The target is YneQ, from Bacillota.

Target sequence: MAFGISRKELTAWKQKVKAGEVAFLTHFWLDDRFPDCNTVTKAGCIDIQKLVLWGKNYDLPPEWIDQKDGLPHFDLFGEKQKYILEQEGEWQQIERFQL

Starting minibinder: SPYEGLSAAELERLMEAINETMTGMFERLIAVERAARAGDEGSPYARSAAERKQMRADLLEIQKVNAAIYDELERLYNAQ

Backbone model:
């Protein structure tokens, strides 16, 4: 579920993921377990082995990959969220969501 | 589900309206939390801790409503 992004942005992200890119989509999100968080970034790739290797660069265990809807992805929030977006050059999303 | 019986078009219109409202509420919550972190009591976004907690709770409840609509939409599309 994704809020604060257009349908066009969501579709573009899904297309990149399905093409085998590691692609990032930040959106608004609340969860009772994480009261200090109000956004999450999906880092997705259809190629699970590529996503696993990408995640190891950031100490993300493969067990954290959510495969819901056939689009494998990590859910990034908290301190790692901004750090990873910075390393990946996703400055527009950092600015848009004031991370 | 209270959303069973609505058409996909009706559910999409509800989800669009709710998403627009939620986006505004999220943007306000972020501004309020940012003012609190900065200690900026003169900010037009200054709110008490109790007010910030209530804003988050209200938004969490609307997020649950939107998720229920999304789940029903997915069910309808998967049944096609």
């Amino acid at each position: 579920m994704a809020f604060g992004i257009s349908r066009k942005e969501l579709t573009a992200w899904k297309q990149k993921v399905k093409a085998g890119e590691v692609a990032f989509l930040t959106h608004f999100w609340l969860d009772d377990r994480f009261p200090d968080c109000n956004t999450v970034t999906k880092a997705g790739c259809i190629d699970i082995q590529k996503l696993v290797l990408w995640g190891k660069n950031y100490d993300l265990p493969p067990e954290w990959i959510d495969q819901k809807d056939g689009l494998p992805h990590f859910d990034l929030f908290g301190e790692k969220q901004k750090y990873i977006l910075e390393q990946e050059g996703e400055w527009q999303q950092i600015e848009r969501f004031q991370l | 589900s209270p959303y069973e019986g609505l058409s996909a078009a009706e559910l999409e219109r509800l989800m669009e309206a709710i998403n627009e409202t939620m986006t505004g509420m999220f943007e306000r919550l972020i501004a309020v939390e940012r003012a609190a972190r900065a200690g900026d009591e003169g900010s037009p976004y200054a709110r008490s801790a109790a007010e910030r907690k209530q804003m988050r709770a209200d938004l969490l409840e609307i997020q649950k409503v939107n998720a229920a609509i999304y789940d029903e939409l997915e069910r309808l599309y998967n049944a096609q």

All structures and binding effects here come from computation, not from measurement.

## Candidate 1

What does N19L/T23I/R56H do to the starting binder, the first parent?

Prediction: A large predicted loss, with no reliable pose. The parent's R56 lies against target L30 and P35 and hydrogen-bonds to that loop's backbone, which the shorter histidine probably cannot reach. Binder N19 and T23 only graze the target, though their mutations may contribute.

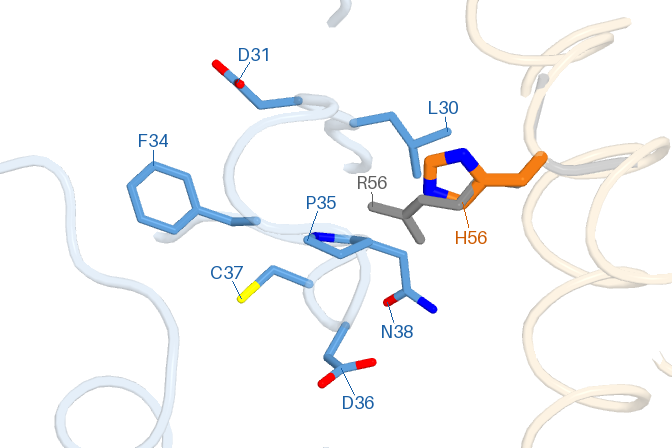
R56H beside target L30, F34, P35 and C37, with the old side chain gray, the new one orange and target residues blue. In every panel, a dashed line is a polar contact in that particular model; the description keeps to bonds found in a majority of the models.

## Candidate 2

How does M22E/I30E/Q63N compare with the parent?

Prediction: It underperforms in silico, and its placement is uncertain. Binder M22 normally meets target F3, and binder I30 meets target F28, so glutamates plausibly put charge against nonpolar rings. Shortening binder Q63 may also break its hydrogen bond to the target's L30 backbone.

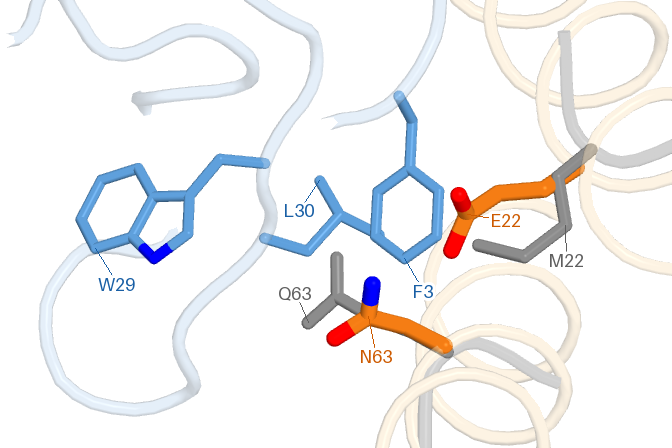
Q63N and M22E overlaid on the parent's pose, near target F3, W29 and L30.

## Candidate 3

What follows from T23I/E27D/R56L?

Prediction: Predicted affinity falls sharply, and no convincing complex forms. Leucine's side chain cannot donate the hydrogen bonds that binder R56 gives the target backbone. That seems the likeliest cause, since binder T23 and E27 merely brush target F28.

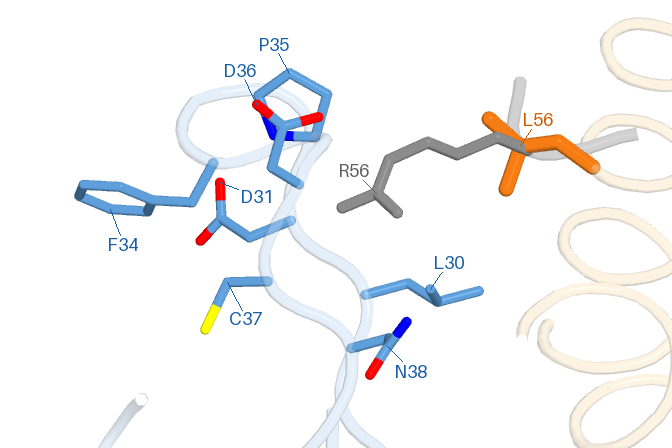
R56L with target L30, F34, P35 and C37.

## Candidate 4

How does M22W/F26T/R34Q fare?

Prediction: The modelled interaction gets weaker, leaving the pose unresolved. The parent's F26 rests on target F28, W29 and L30, a patch threonine is probably too small to cover. The other mutations may disturb contacts with target F3 and Q98.

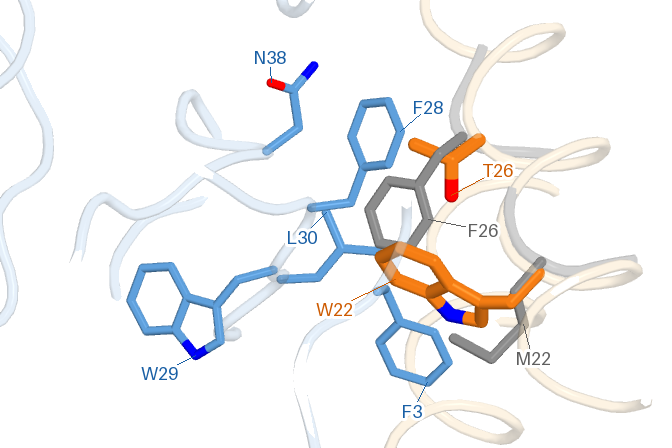
F26T and M22W among target F3, F28, W29 and L30.

## Candidate 5

What is the effect of M22G/T23Y/I30K?

Prediction: It is predicted to be tolerated, and the parent stays. Binder G22 nearly loses target F3, but binder I62 picks it up. Binder Y23 covers target F28, while the new lysine hydrogen-bonds to the target's F97 backbone. Gains and losses appear to cancel.

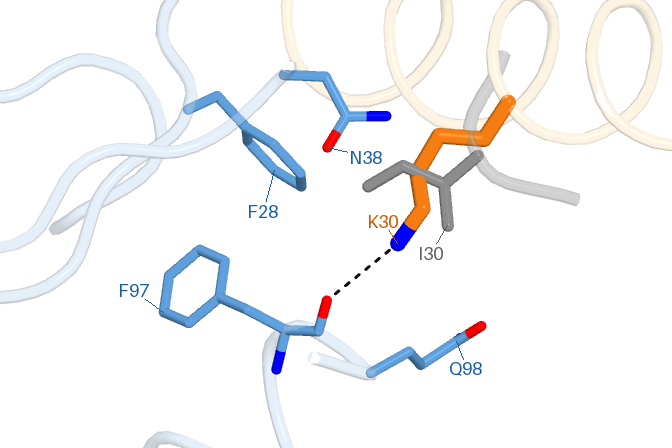
I30K with target F28, N38, F97 and Q98.

## Candidate 6

Where does E33Q/E72D/N78D stand against the parent?

Prediction: A large predicted gain makes it the new parent. Binder Q33 keeps the hydrogen bond to target N38 without glutamate's charge, and neither new aspartate makes lasting contact. Binder M15 now meets target R7, and binder N19 and T23 bond to the backbone of target I5 and G4, although some packing on target F3 goes. These additions may explain the gain, but no single mutation can be credited.

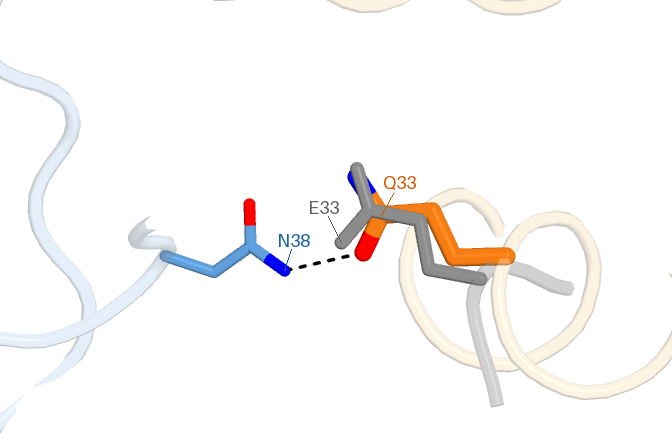
E33Q beside target N38.

## Candidate 7

How does this parent respond to E12K/N19D/F26D?

Prediction: The set is predicted to be very damaging, and no dependable pose emerges. Binder E12 forms a salt bridge with target R7, which lysine would repel. The aspartates probably disrupt binder N19's bonds to the target backbone and bury charge against target F28, W29 and L30.

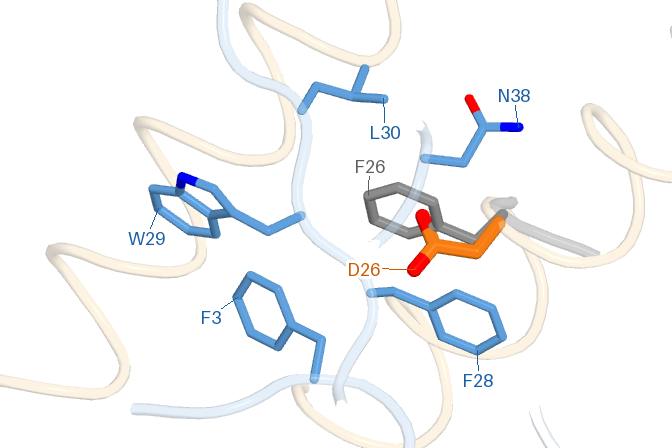
F26D overlaid on the parent's pose, near target F28, W29 and L30.

## Candidate 8

What happens with A67G/Y70S/E74F?

Prediction: Predicted affinity holds about level, so the parent is retained. Binder position 74 trades a salt bridge with target K14 for packing on target L10, perhaps an even exchange. Binder S70 still meets target M1, while the glycine gives up most of alanine's contact.

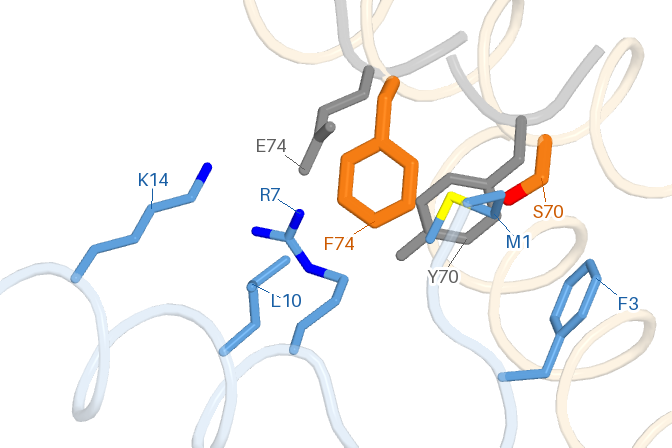
E74F and Y70S with target M1, L10 and K14.

## Candidate 9

What does F26M/Q33H/L59M change?

Prediction: Predicted affinity falls. Both methionines reach target F3 and L30, but binder position 26 leaves target W29, and the histidine loses the hydrogen bond to target N38. Flexible nonpolar chains apparently do not make up for the missing ring and amide.

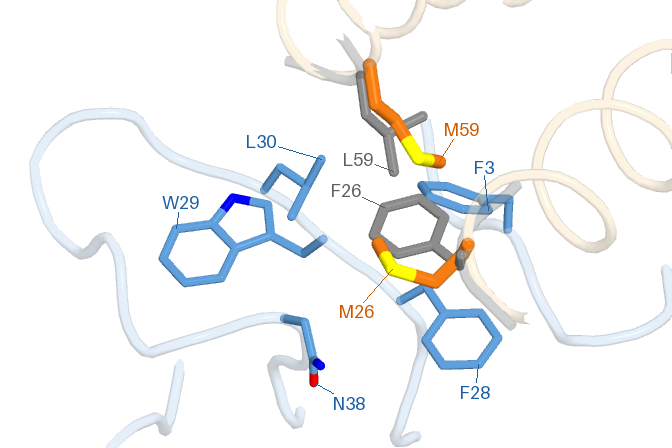
F26M and L59M among target F3, F28, W29 and L30.

## Candidate 10

How does F26L/R34E/A67R perform?

Prediction: It underperforms badly in silico. Binder L26 keeps target F28 but loses target W29 and L30, and binder E34 drops the hydrogen bond to target Q98. Arginine at binder position 67, perhaps too bulky, retains only target M1 of alanine's partners.

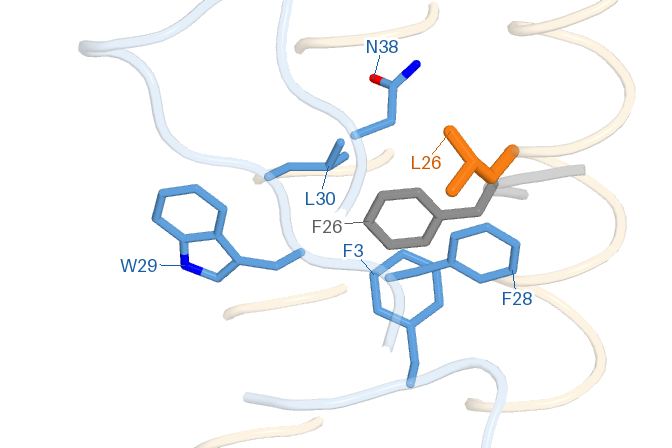
F26L with target F3, F28, W29 and L30.

## Candidate 11

What comes of E27Q/R34K/D78N?

Prediction: The modelled interaction is essentially unchanged, and the parent remains. Binder K34 loses the hydrogen bond to target Q98, suggesting that bond is dispensable, and binder Q27 still only skims target F28. Restoring binder N78 hints that aspartate there is not essential to the earlier gain.

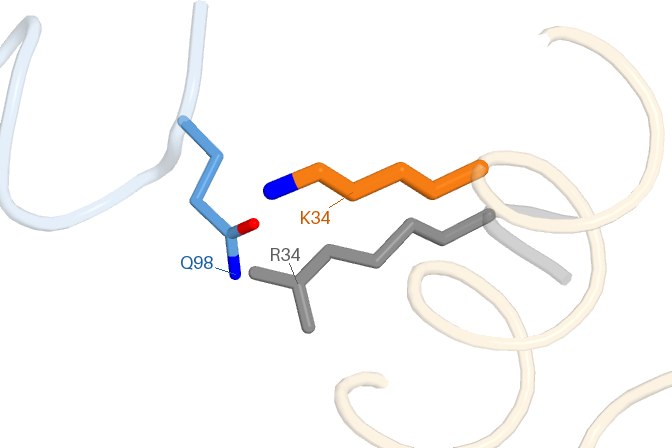
R34K beside target Q98.

## Candidate 12

How does N19L/F26A/Q63L affect the interaction?

Prediction: The result is a predicted loss. Both leucines find target F3, but forfeit the hydrogen bonds their amide predecessors make to the backbone of target G4, I5 and L30. Binder A26 no longer reaches target W29 or L30. The new packing seems insufficient compensation.

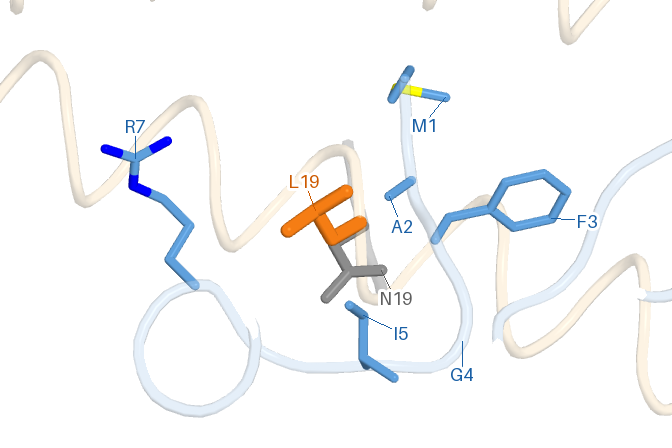
N19L near target M1, F3, G4 and I5.

## Candidate 13

What is expected of M15D/F26S/R56M?

Prediction: The modelled interaction gets much weaker, with no trustworthy pose. Serine removes the ring facing target F28, W29 and L30, and methionine lacks arginine's hydrogen-bond donors, so two likely anchors vanish together. Binder M15's packing against target R7 is also at risk.

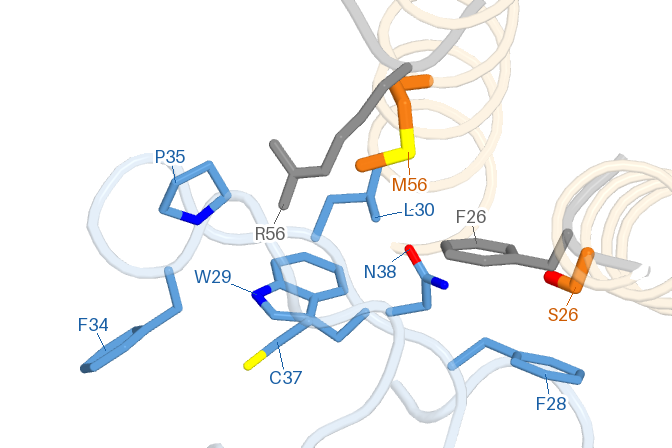
R56M and F26S overlaid on the parent's pose, near target F28, W29, L30 and P35.

## Candidate 14

How does L29M/Q33A/Q63H turn out?

Prediction: Predicted affinity drops steeply, and the binder cannot be placed reliably. Alanine cannot hydrogen-bond to target N38, and histidine may not reproduce binder Q63's fit against target W29 and L30. Binder L29 has little contact to lose.

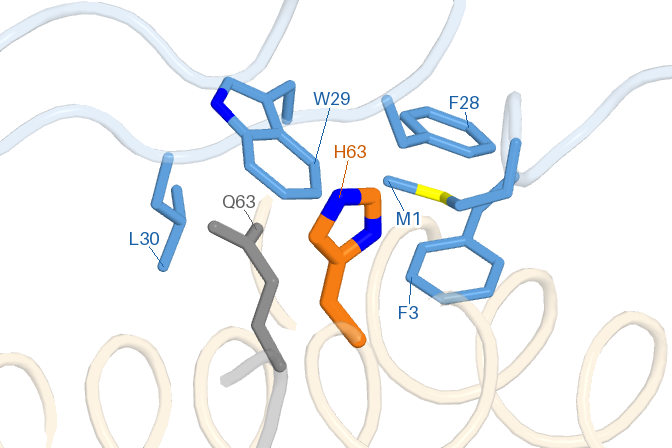
Q63H overlaid on the parent's pose, near target W29 and L30.

## Candidate 15

What does T23L/Q63G/D71M bring?

Prediction: It brings a heavy predicted loss and no settled pose. The three original side chains hydrogen-bond to the backbone of target G4, L30 and M1, respectively. None of the new side chains can do so, which plausibly explains the result.

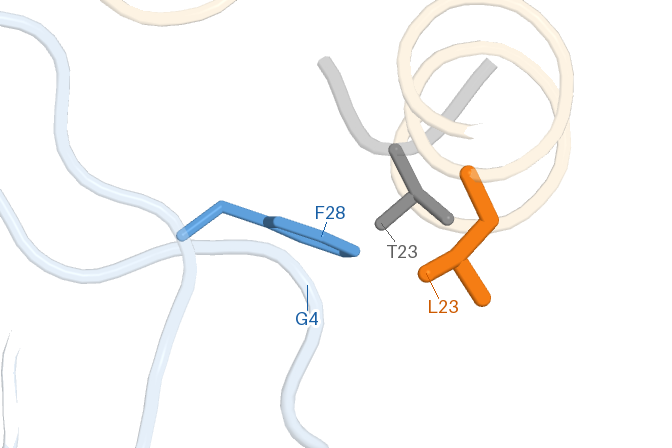
T23L beside target G4 and F28.

## Candidate 16

How does T23V/L59M/Y70L measure up?

Prediction: This candidate underperforms in silico. Binder M59 and L70 preserve packing on target L30 and M1. Valine meets target F28 but lacks the hydroxyl that bonds to the target's G4 backbone, and binder N19 loses its bond to target I5. Those polar losses may be responsible.

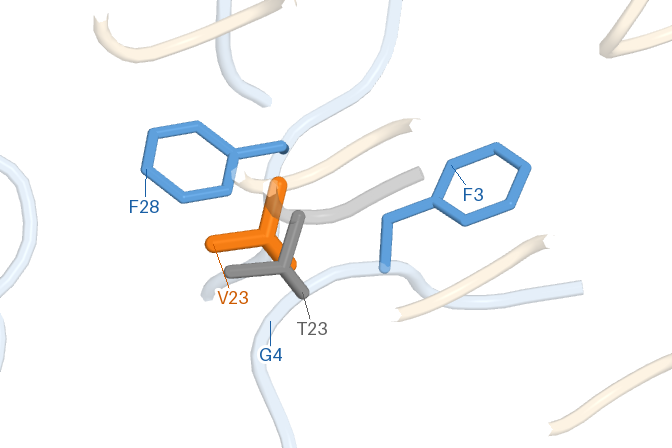
T23V with target F3, G4 and F28.

## Candidate 17

What results from M22E/R56K/Q63D?

Prediction: The combination is predicted to be severely damaging, with no credible pose. Lysine keeps binder R56's charge but probably cannot match its spread of bonds to the backbone of target D31, F34, P35 and C37. New acids near target F3 and W29 could also be to blame.

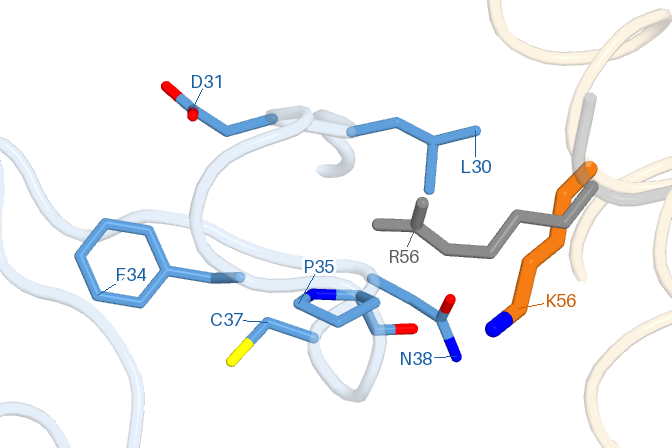
R56K overlaid on the parent's pose, near target D31, F34, P35 and C37.

## Candidate 18

Where does I18W/F26W/L60K land?

Prediction: It falls far below the parent in silico. Binder W26 retains phenylalanine's partners and binder K60 gains a salt bridge with target D32, while binder W18 makes no lasting contact. However, binder T23 loses its hydrogen bond and binder Q63 its packing, possibly because the larger ring displaces them.

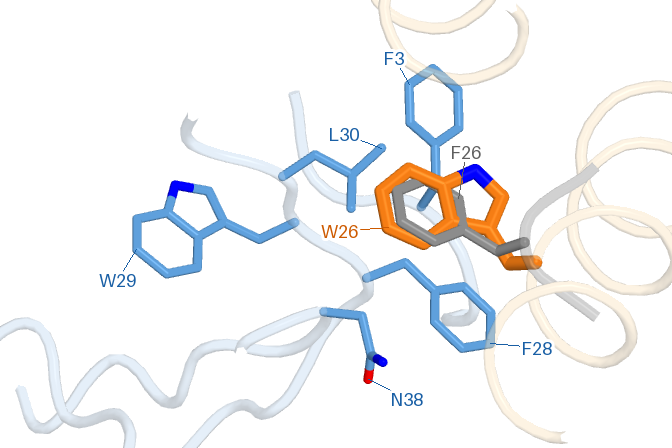
F26W among target F28, W29, L30 and N38.

## Candidate 19

How does E41K/N66Q/I69R compare?

Prediction: It is predicted to be advantageous and becomes the parent. Binder Q66, like the asparagine before it, only grazes target F3. Binder positions 41, in a loop, and 69, on the second helix, have no stable target contact before or after. The contacts do not explain this gain.

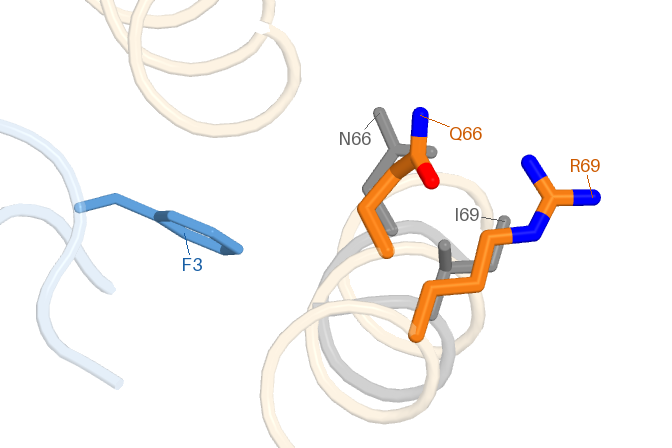
N66Q and I69R with target F3.

## What the predictions favor

The best design overall carries E33Q/E41K/N66Q/I69R/E72D/N78D and far outperforms the start in silico.

Final sequence: SPYEGLSAAELERLMEAINETMTGMFERLIAVQRAARAGDKGSPYARSAAERKQMRADLLEIQKVQAARYDDLERLYDAQ

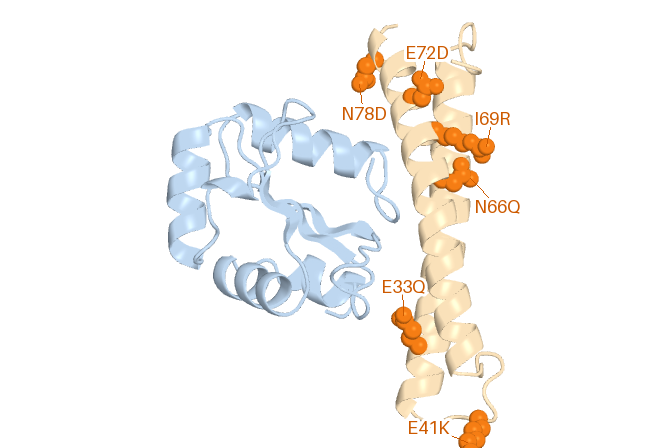
The final complex, with the target pale blue, the binder pale orange and side chains that differ from the start as orange spheres.

Because mutations come in groups, each position's role is an inference. The predictions favor a nonpolar core, with binder F26 against target F28, W29 and L30, supported by binder L59 and L60. Around it, they favor side chains that hydrogen-bond to the target backbone: the binder's long R56, amides N19 and Q63, and hydroxyl-bearing T23. Binder Q33 adds a neutral partner for target N38.

Binder positions 34, 70 and 74 appear more forgiving, and the binder's nonpolar M22 and I30 can be replaced when other packing compensates. The predictions argue against replacing binder R56, resizing binder F26, putting acids against the target's aromatic rings, or trading the hydrogen bonds to its backbone for extra nonpolar contact.